Changes to a nanobody designed against a carrier domain-containing protein

The target was a carrier domain-containing protein from the Microgenomates group.

Target sequence: MDQTAQSIYKRIAEIVSEVTGSELSDVTPSADLHEDLGMSEIEIAMLVSHIEDEFEILLPKREVKRMMNVFEPVRVANLVELVLEEV

Starting nanobody, numbered sequentially along the chain: QVQLVETGGGLVQAGGSLRLSCAASGNTISNYFMGWYRQAPGKQRELVAAISSSGETKYADSVQGRFTISRDNAKNAVYLQMNSLTPEDTAVYFCNALNIDDDNSDTIERYWGQGTQVTVSS

Backbone model:
Amino acid sequence: MDQTAQSIYKRIAEIVSEVTGSELSDVTPSADLHEDLGMSEIEIAMLVSHIEDEFEILLPKREVKRMMNVFEPVRVANLVELVLEEV
Amino acid sequence: QVQLVETGGGLVQAGGSLRLSCAASGNTISNYFMGWYRQAPGKQRELVAAISSSGETKYADSVQGRFTISRDNAKNAVYLQMNSLTPEDTAVYFCNALNIDDDNSDTIERYWGQGTQVTVSS
């Protein structure tokens, strides 16, 4: 992961930890938002709001809906890549 | 286009209570995820409380049991009741609204208020 991606990952991991109450060490790049981190719809909404404000970006609606679908695997690394594409 | 205006901030002594209000205009917020965030000087903005359109709530660990978020869709408003305040609660408090409906946009609707100052003295 390059320096820009690593910087985004570190910040996203802090936000996810804050939103979920998870230990920062549990928010790994391979962690699944649903299966591993147990994020609910409201937690994902809060995460999206924070990310868009912090990074001054607009996440595509289809990707936000994918994050909210409990049957769709979404890893922290996928979110980092999504943010990278929008910055 | 939604505008959010926070009111109810001010100076209060430790142990006291305040009730913040967030009035929305420009559109009905009944289908929105609503939240309160706060930011102390030199710190990053942090989540305080959130409420879904169905009324499910989530609180930061630091405010659980002391703060209550609620919504009144008839008044197009969201509230934060803050009890047992401590100096650590001192911050600017921001209202937030998020709508992810299948509407006219490829992006989600997201709005922030201008903030209201809460100062808790010891």

All structures and binding outcomes here were computed, and none was measured in an experiment.

The first variant, I100F/S105D/R110Y in CDR3, decreased predicted affinity. In the starting design, Ile100 lay against target Met68, Ser105 made a backbone hydrogen bond to target Lys61, and Arg110 formed salt bridges with target Glu52 and Asp53. The variant could not be placed reliably on the target, so no single change could be blamed.

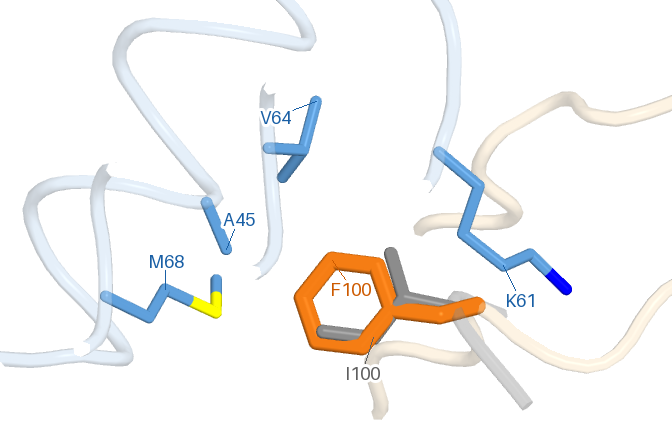
I100F near target Ala45, Lys61, Val64 and Met68, with the old side chain gray, the new one orange and target residues blue. Here and below, any dashes link polar atoms that lie close in one sampled model; some don't hold up in repeat predictions, and the text doesn't count them.

With K58I in CDR2, computed binding went up. Lys58 had rested against target Ile42, Glu43 and Met46 and formed a salt bridge with Glu43. Isoleucine gave up the bridge but kept the packing, and the binder's Ser52 now reached Ile42 too. This partly greasy patch seemed to favor a hydrocarbon side chain over a charge. The variant became the working design.

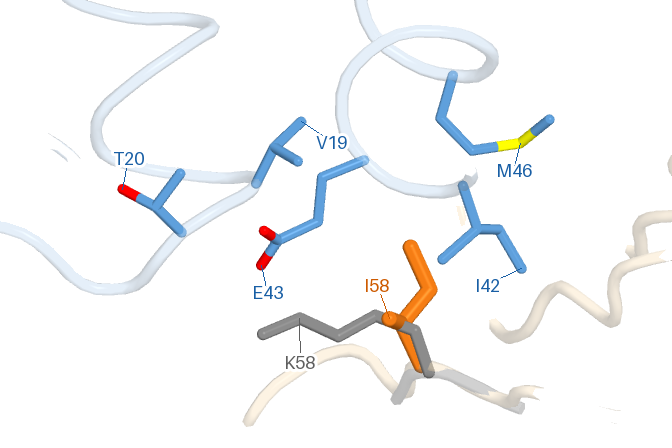
K58I with target Val19, Thr20, Ile42, Glu43 and Met46.

I58N/I100D/I108R was predicted to be damaging. Asn58 hydrogen-bonded to the backbone of target Val19, and Asp100 traded packing against target Lys65 and Met68 for a backbone hydrogen bond to Lys61. Arg108 left target Val64 and formed a salt bridge with Glu52. The new polar contacts apparently did not repay the loss of three isoleucines, though their separate costs were unknown.

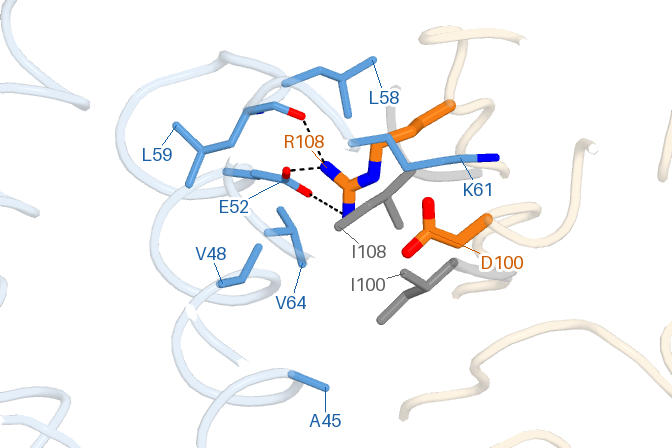
I108R and I100D beside target Ala45, Val48, Glu52, Leu58, Leu59, Lys61 and Val64.

T107V in CDR3 left predicted affinity about level and was not kept. Valine has nearly the shape of threonine, and both leaned on target Leu58, suggesting that the hydroxyl contributed little.

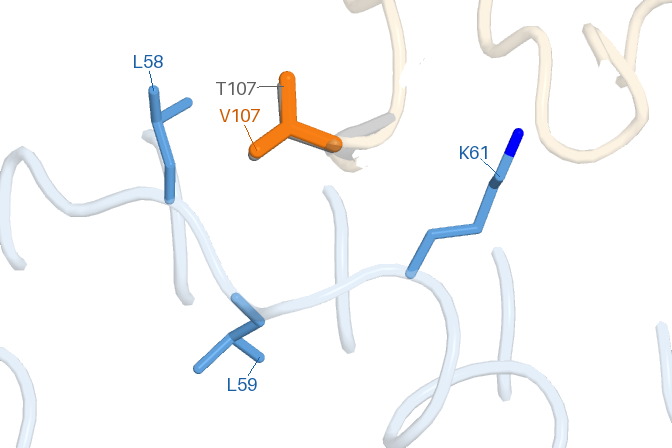
T107V with target Leu58, Leu59 and Lys61.

Computed binding went down sharply with I58K/I100D/T107V, and no dependable complex emerged. Since T107V had been tolerated alone, suspicion fell on the two new charges. They replaced isoleucines that had covered target Ile42 and Met46 (from binder position 58) and target Lys65 and Met68 (from position 100).

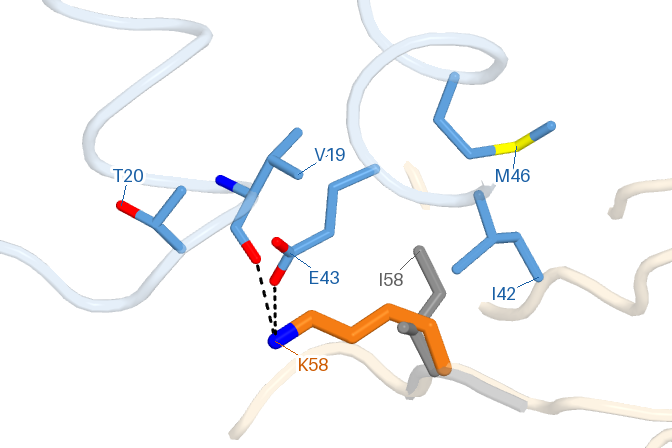
I58K among target Val19, Thr20, Ile42, Glu43 and Met46.

I58D decreased predicted affinity. Aspartate still touched target Ile42 and Glu43 but lost isoleucine's contact with Met46, and it set a negative charge close to that of Glu43. Repulsion and reduced hydrophobic cover were both plausible causes.

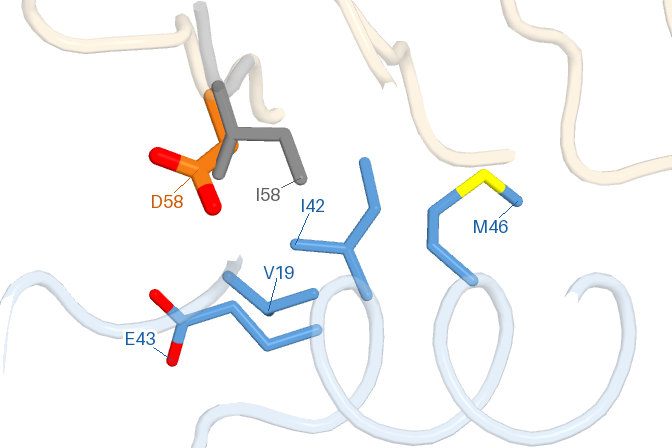
I58D with target Val19, Ile42, Glu43 and Met46.

S105D by itself was predicted to be tolerated, with no gain to carry forward. Aspartate made the same hydrogen bond to target Lys61 as serine. That bond used the binder's backbone, which probably explained why the side chain mattered so little.

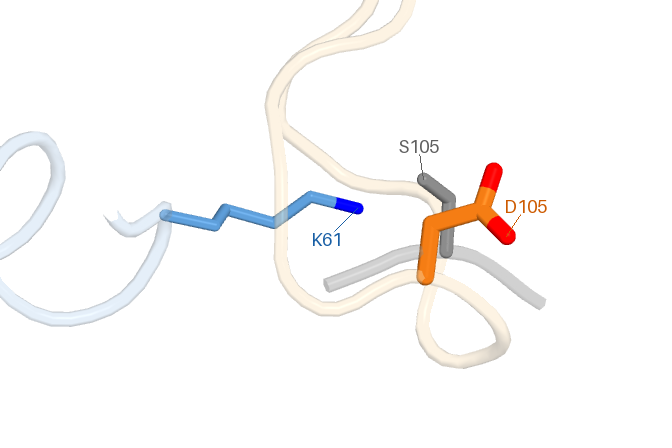
S105D next to target Lys61.

For L98G in CDR3, computed binding went down. Leu98 had sat against Ala45 and Ser49 on a target helix, whereas glycine held no lasting contact. Removing the side chain probably left a gap, and it may also have loosened the loop.

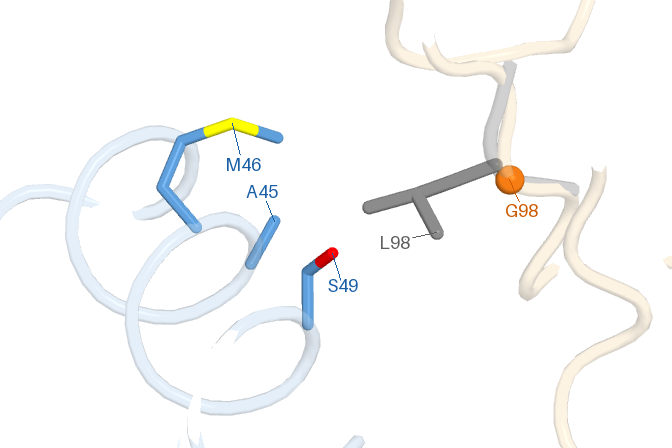
L98G facing target Ala45, Met46 and Ser49.

S105E/I108K/R110L made little difference to predicted affinity and was set aside. Glu105 added a salt bridge with target Arg62, while Lys108 lost isoleucine's hold on target Val64 and only grazed Lys61. Leu110 stayed against target Ser49 and Glu52 without arginine's salt bridge. Gains and losses may have cancelled, but this combination could evidently do without Arg110.

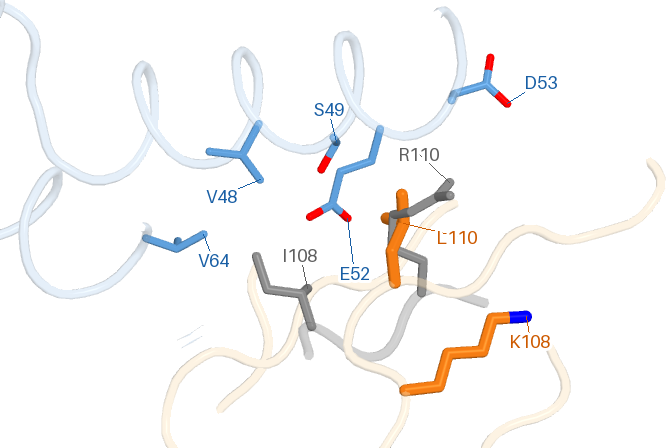
R110L and I108K with target Val48, Ser49, Glu52, Asp53 and Val64.

L98I was predicted to be advantageous and joined K58I in the working design. Where leucine had met target Ala45 and Ser49, isoleucine met Met46 and Ser49, although the binder's Ile58 drew away from Met46. Together with the glycine result, this suggested a need for hydrophobic bulk at position 98, with branching near the backbone perhaps giving a better fit.

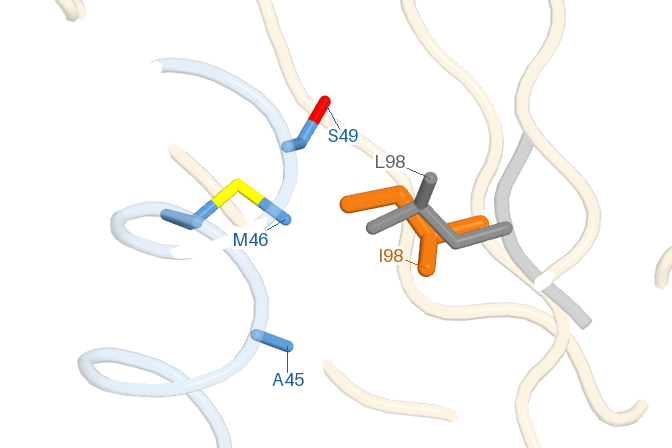
L98I facing target Ala45, Met46 and Ser49.

T107V, made on this new working design, left computed binding essentially unchanged and was not adopted. Valine simply took over threonine's contact with target Leu58, as it had before.

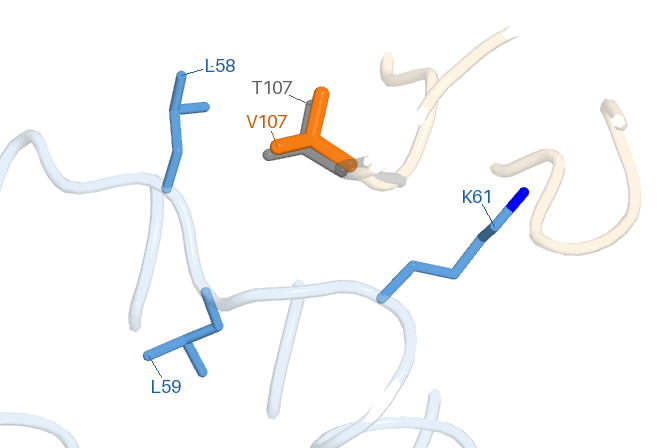
T107V alongside target Leu58, Leu59 and Lys61.

Predicted affinity decreased steeply with S52L/T107S/I108R. In CDR2, Leu52 added target Glu41 to serine's contact with Ile42, but the binder's Ala50 lost Ile42 and Met46. Ser107 gave up target Leu58. Arg108 formed a salt bridge with target Glu52 and stayed by Val64, but lost isoleucine's contact with Val48. Disturbed nonpolar packing was a likely cause, though no one change was isolated.

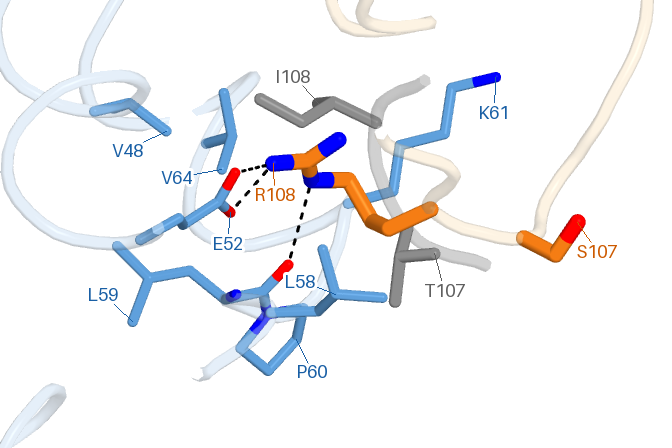
I108R and T107S with target Val48, Glu52, Leu58, Leu59, Pro60, Lys61 and Val64.

F33L in CDR1 was predicted to be severely damaging. The ring of Phe33 had spanned target Glu41, Ile42 and Ala45, and with leucine the binder found no convincing position on the target. Hydrophobicity alone therefore seemed insufficient here, and the breadth and flatness of the ring probably mattered.

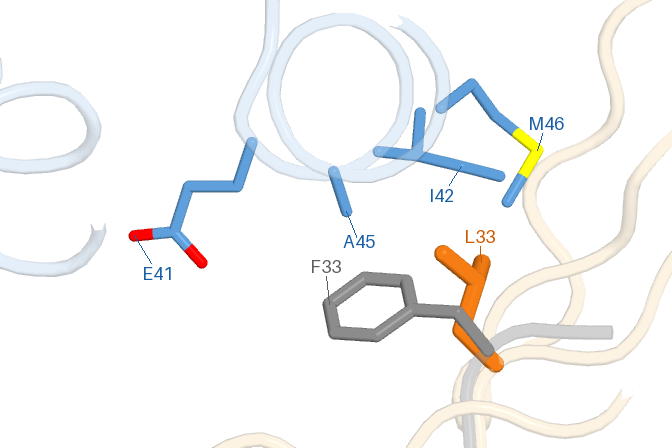
F33L with target Glu41, Ile42, Ala45 and Met46.

G35N, also in CDR1, decreased predicted affinity. Glycine had only brushed target Met46, and asparagine pressed against it, while the binder's Ile98 lost both Met46 and Ser49. The added polar side chain may have crowded a space that the methionine and Ile98 already filled well.

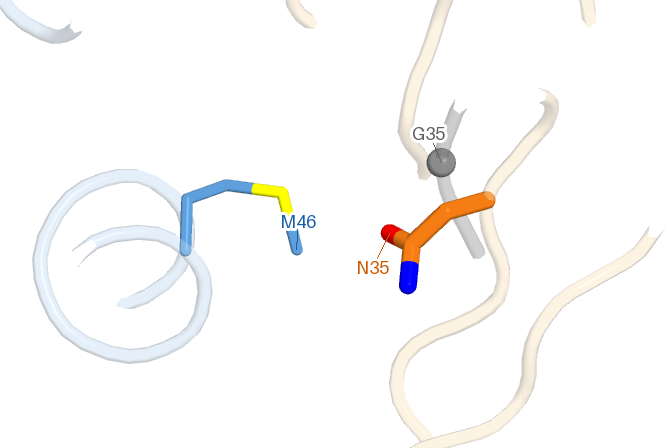
G35N beside target Met46.

Under F33I/S52P/I58Y, computed binding went down a long way, and the modelled complex was too uncertain to interpret. All three original side chains had touched target Ile42. Losing the ring at position 33 could have been enough, judging by F33L, so the proline and tyrosine could not be assessed separately.

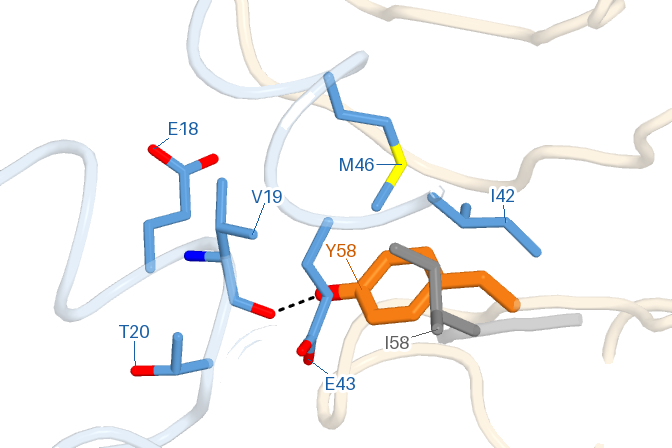
I58Y with target Glu18, Val19, Thr20, Ile42, Glu43 and Met46.

I51P in CDR2 brought a large decrease in predicted affinity and left no trustworthy binding arrangement. Ile51 had made only glancing contact with target Ile42, so lost contacts did not explain the result. Proline, which lacks a backbone amide hydrogen, may have distorted the strand carrying the binder's Ala50 and Ser52.

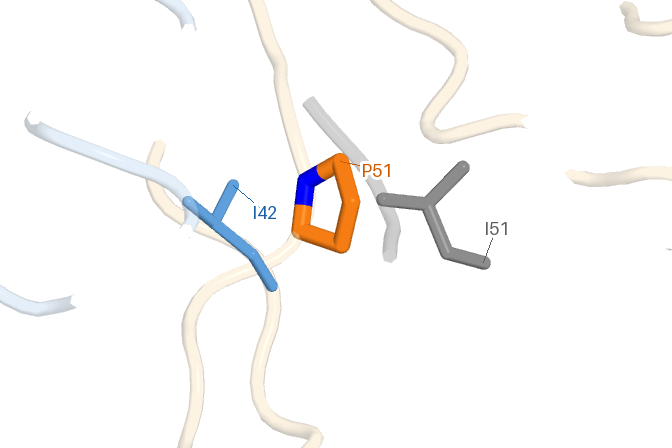
I51P near target Ile42.

T107V/I108V/R110S increased predicted affinity greatly and became the working design. Val107 extended threonine's contact with target Leu58 to Leu59. Val108 kept target Val64, exchanged Val48 and Glu52 for Lys61, and gained a backbone-to-backbone hydrogen bond with Leu59. Ser110 stayed against target Ser49 and replaced arginine's salt bridge to Glu52 with a hydrogen bond. Nearby, the binder's Ile98 shifted onto target Val48.

The smaller side chains may have let CDR3 settle closer along the target's loop. T107V alone had been neutral, so the gain presumably needed one or both of the other changes.

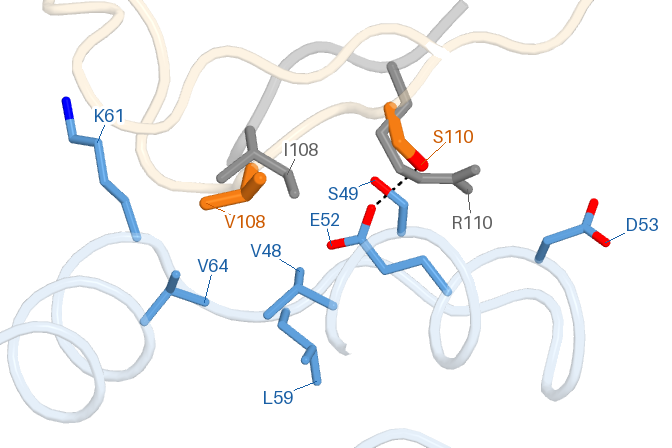
I108V and R110S with target Val48, Ser49, Glu52, Asp53, Leu59, Lys61 and Val64.

E56N/I58K/I100L was predicted to be strongly damaging. Binder position 56 skimmed target Ile42 both before and after, and Leu100 kept isoleucine's contacts with target Val64 and Met68. Lys58 restored the salt bridge to target Glu43, while the binder's Leu47 lost target Val19. The earlier preference for isoleucine made Lys58 a suspect, but the contacts did not account for so large a drop.

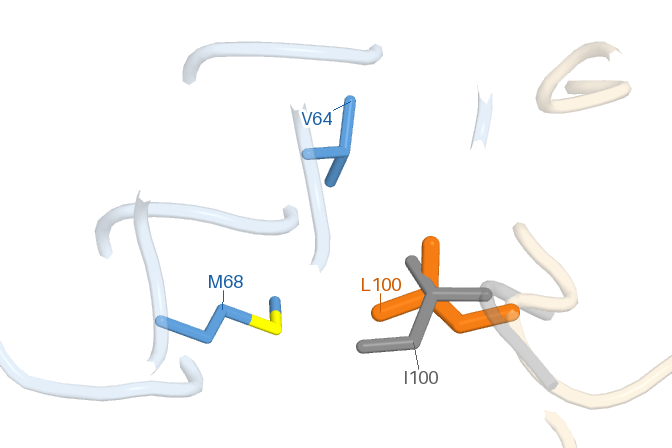
I100L against target Val64 and Met68.

With S105N, computed binding held steady, and the working design stayed as it was. Asparagine preserved the backbone hydrogen bond to target Lys61, just as aspartate had.

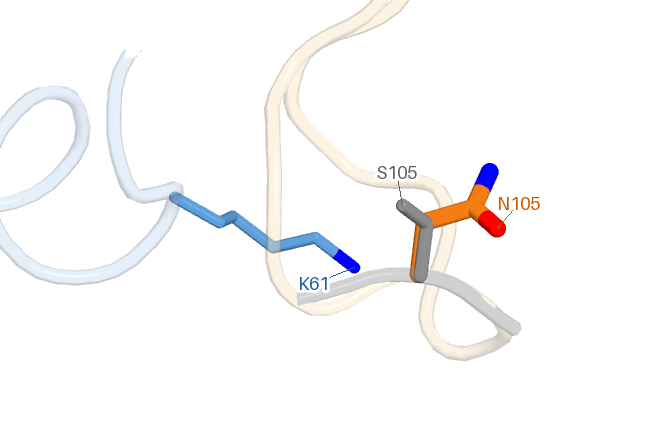
S105N next to target Lys61.

The best design overall carried K58I/L98I/T107V/I108V/R110S. Its predicted affinity was far above that of the start, and its interface was modelled with confidence.

Final sequence: QVQLVETGGGLVQAGGSLRLSCAASGNTISNYFMGWYRQAPGKQRELVAAISSSGETIYADSVQGRFTISRDNAKNAVYLQMNSLTPEDTAVYFCNAINIDDDNSDVVESYWGQGTQVTVSS

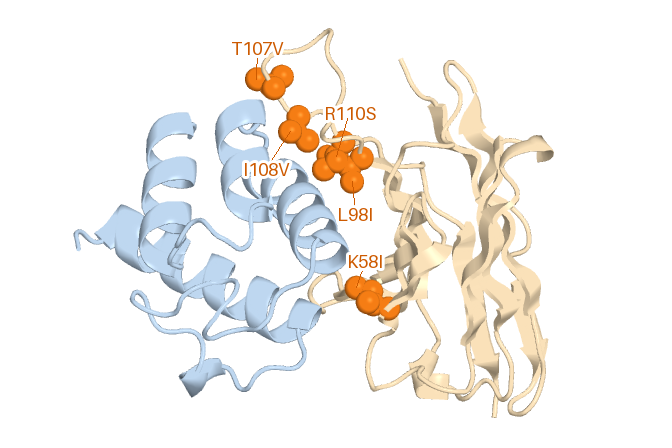
The whole final complex, with the target pale blue, the binder pale orange and the side chains that differ from the start as orange spheres.

On this target, the predictions favored close nonpolar cover of the helical face bearing Ile42, Ala45, Met46 and Val48. In the binder, that meant an aromatic ring at position 33, isoleucine at 58 and 98, and glycine at 35 leaving room for target Met46. Ile100 covered target Val64 and Met68, and every variant replacing it fared worse, although it was never changed alone.

In CDR3, the predictions favored compact side chains as a set: valines at 107 and 108 along target Leu58, Leu59 and Val64, and serine at 110 by target Ser49 and Glu52. Backbone hydrogen bonds tied this loop to target Leu59 and Lys61, and position 105 accepted several polar residues. The binder's framework also contributed, with Tyr37 and Leu47 on target Met46 and Arg45 and Trp112 at target Asp53, but those positions went untested.

The predictions argued against a charge of either sign at binder position 58, leucine in place of the ring at 33, asparagine at 35, proline at 51 and glycine at 98. Arginine at 108 appeared only in combinations that fared worse. Despite the target's many acidic residues, no variant that added a salt bridge improved computed binding, and two of the three advances gave one up.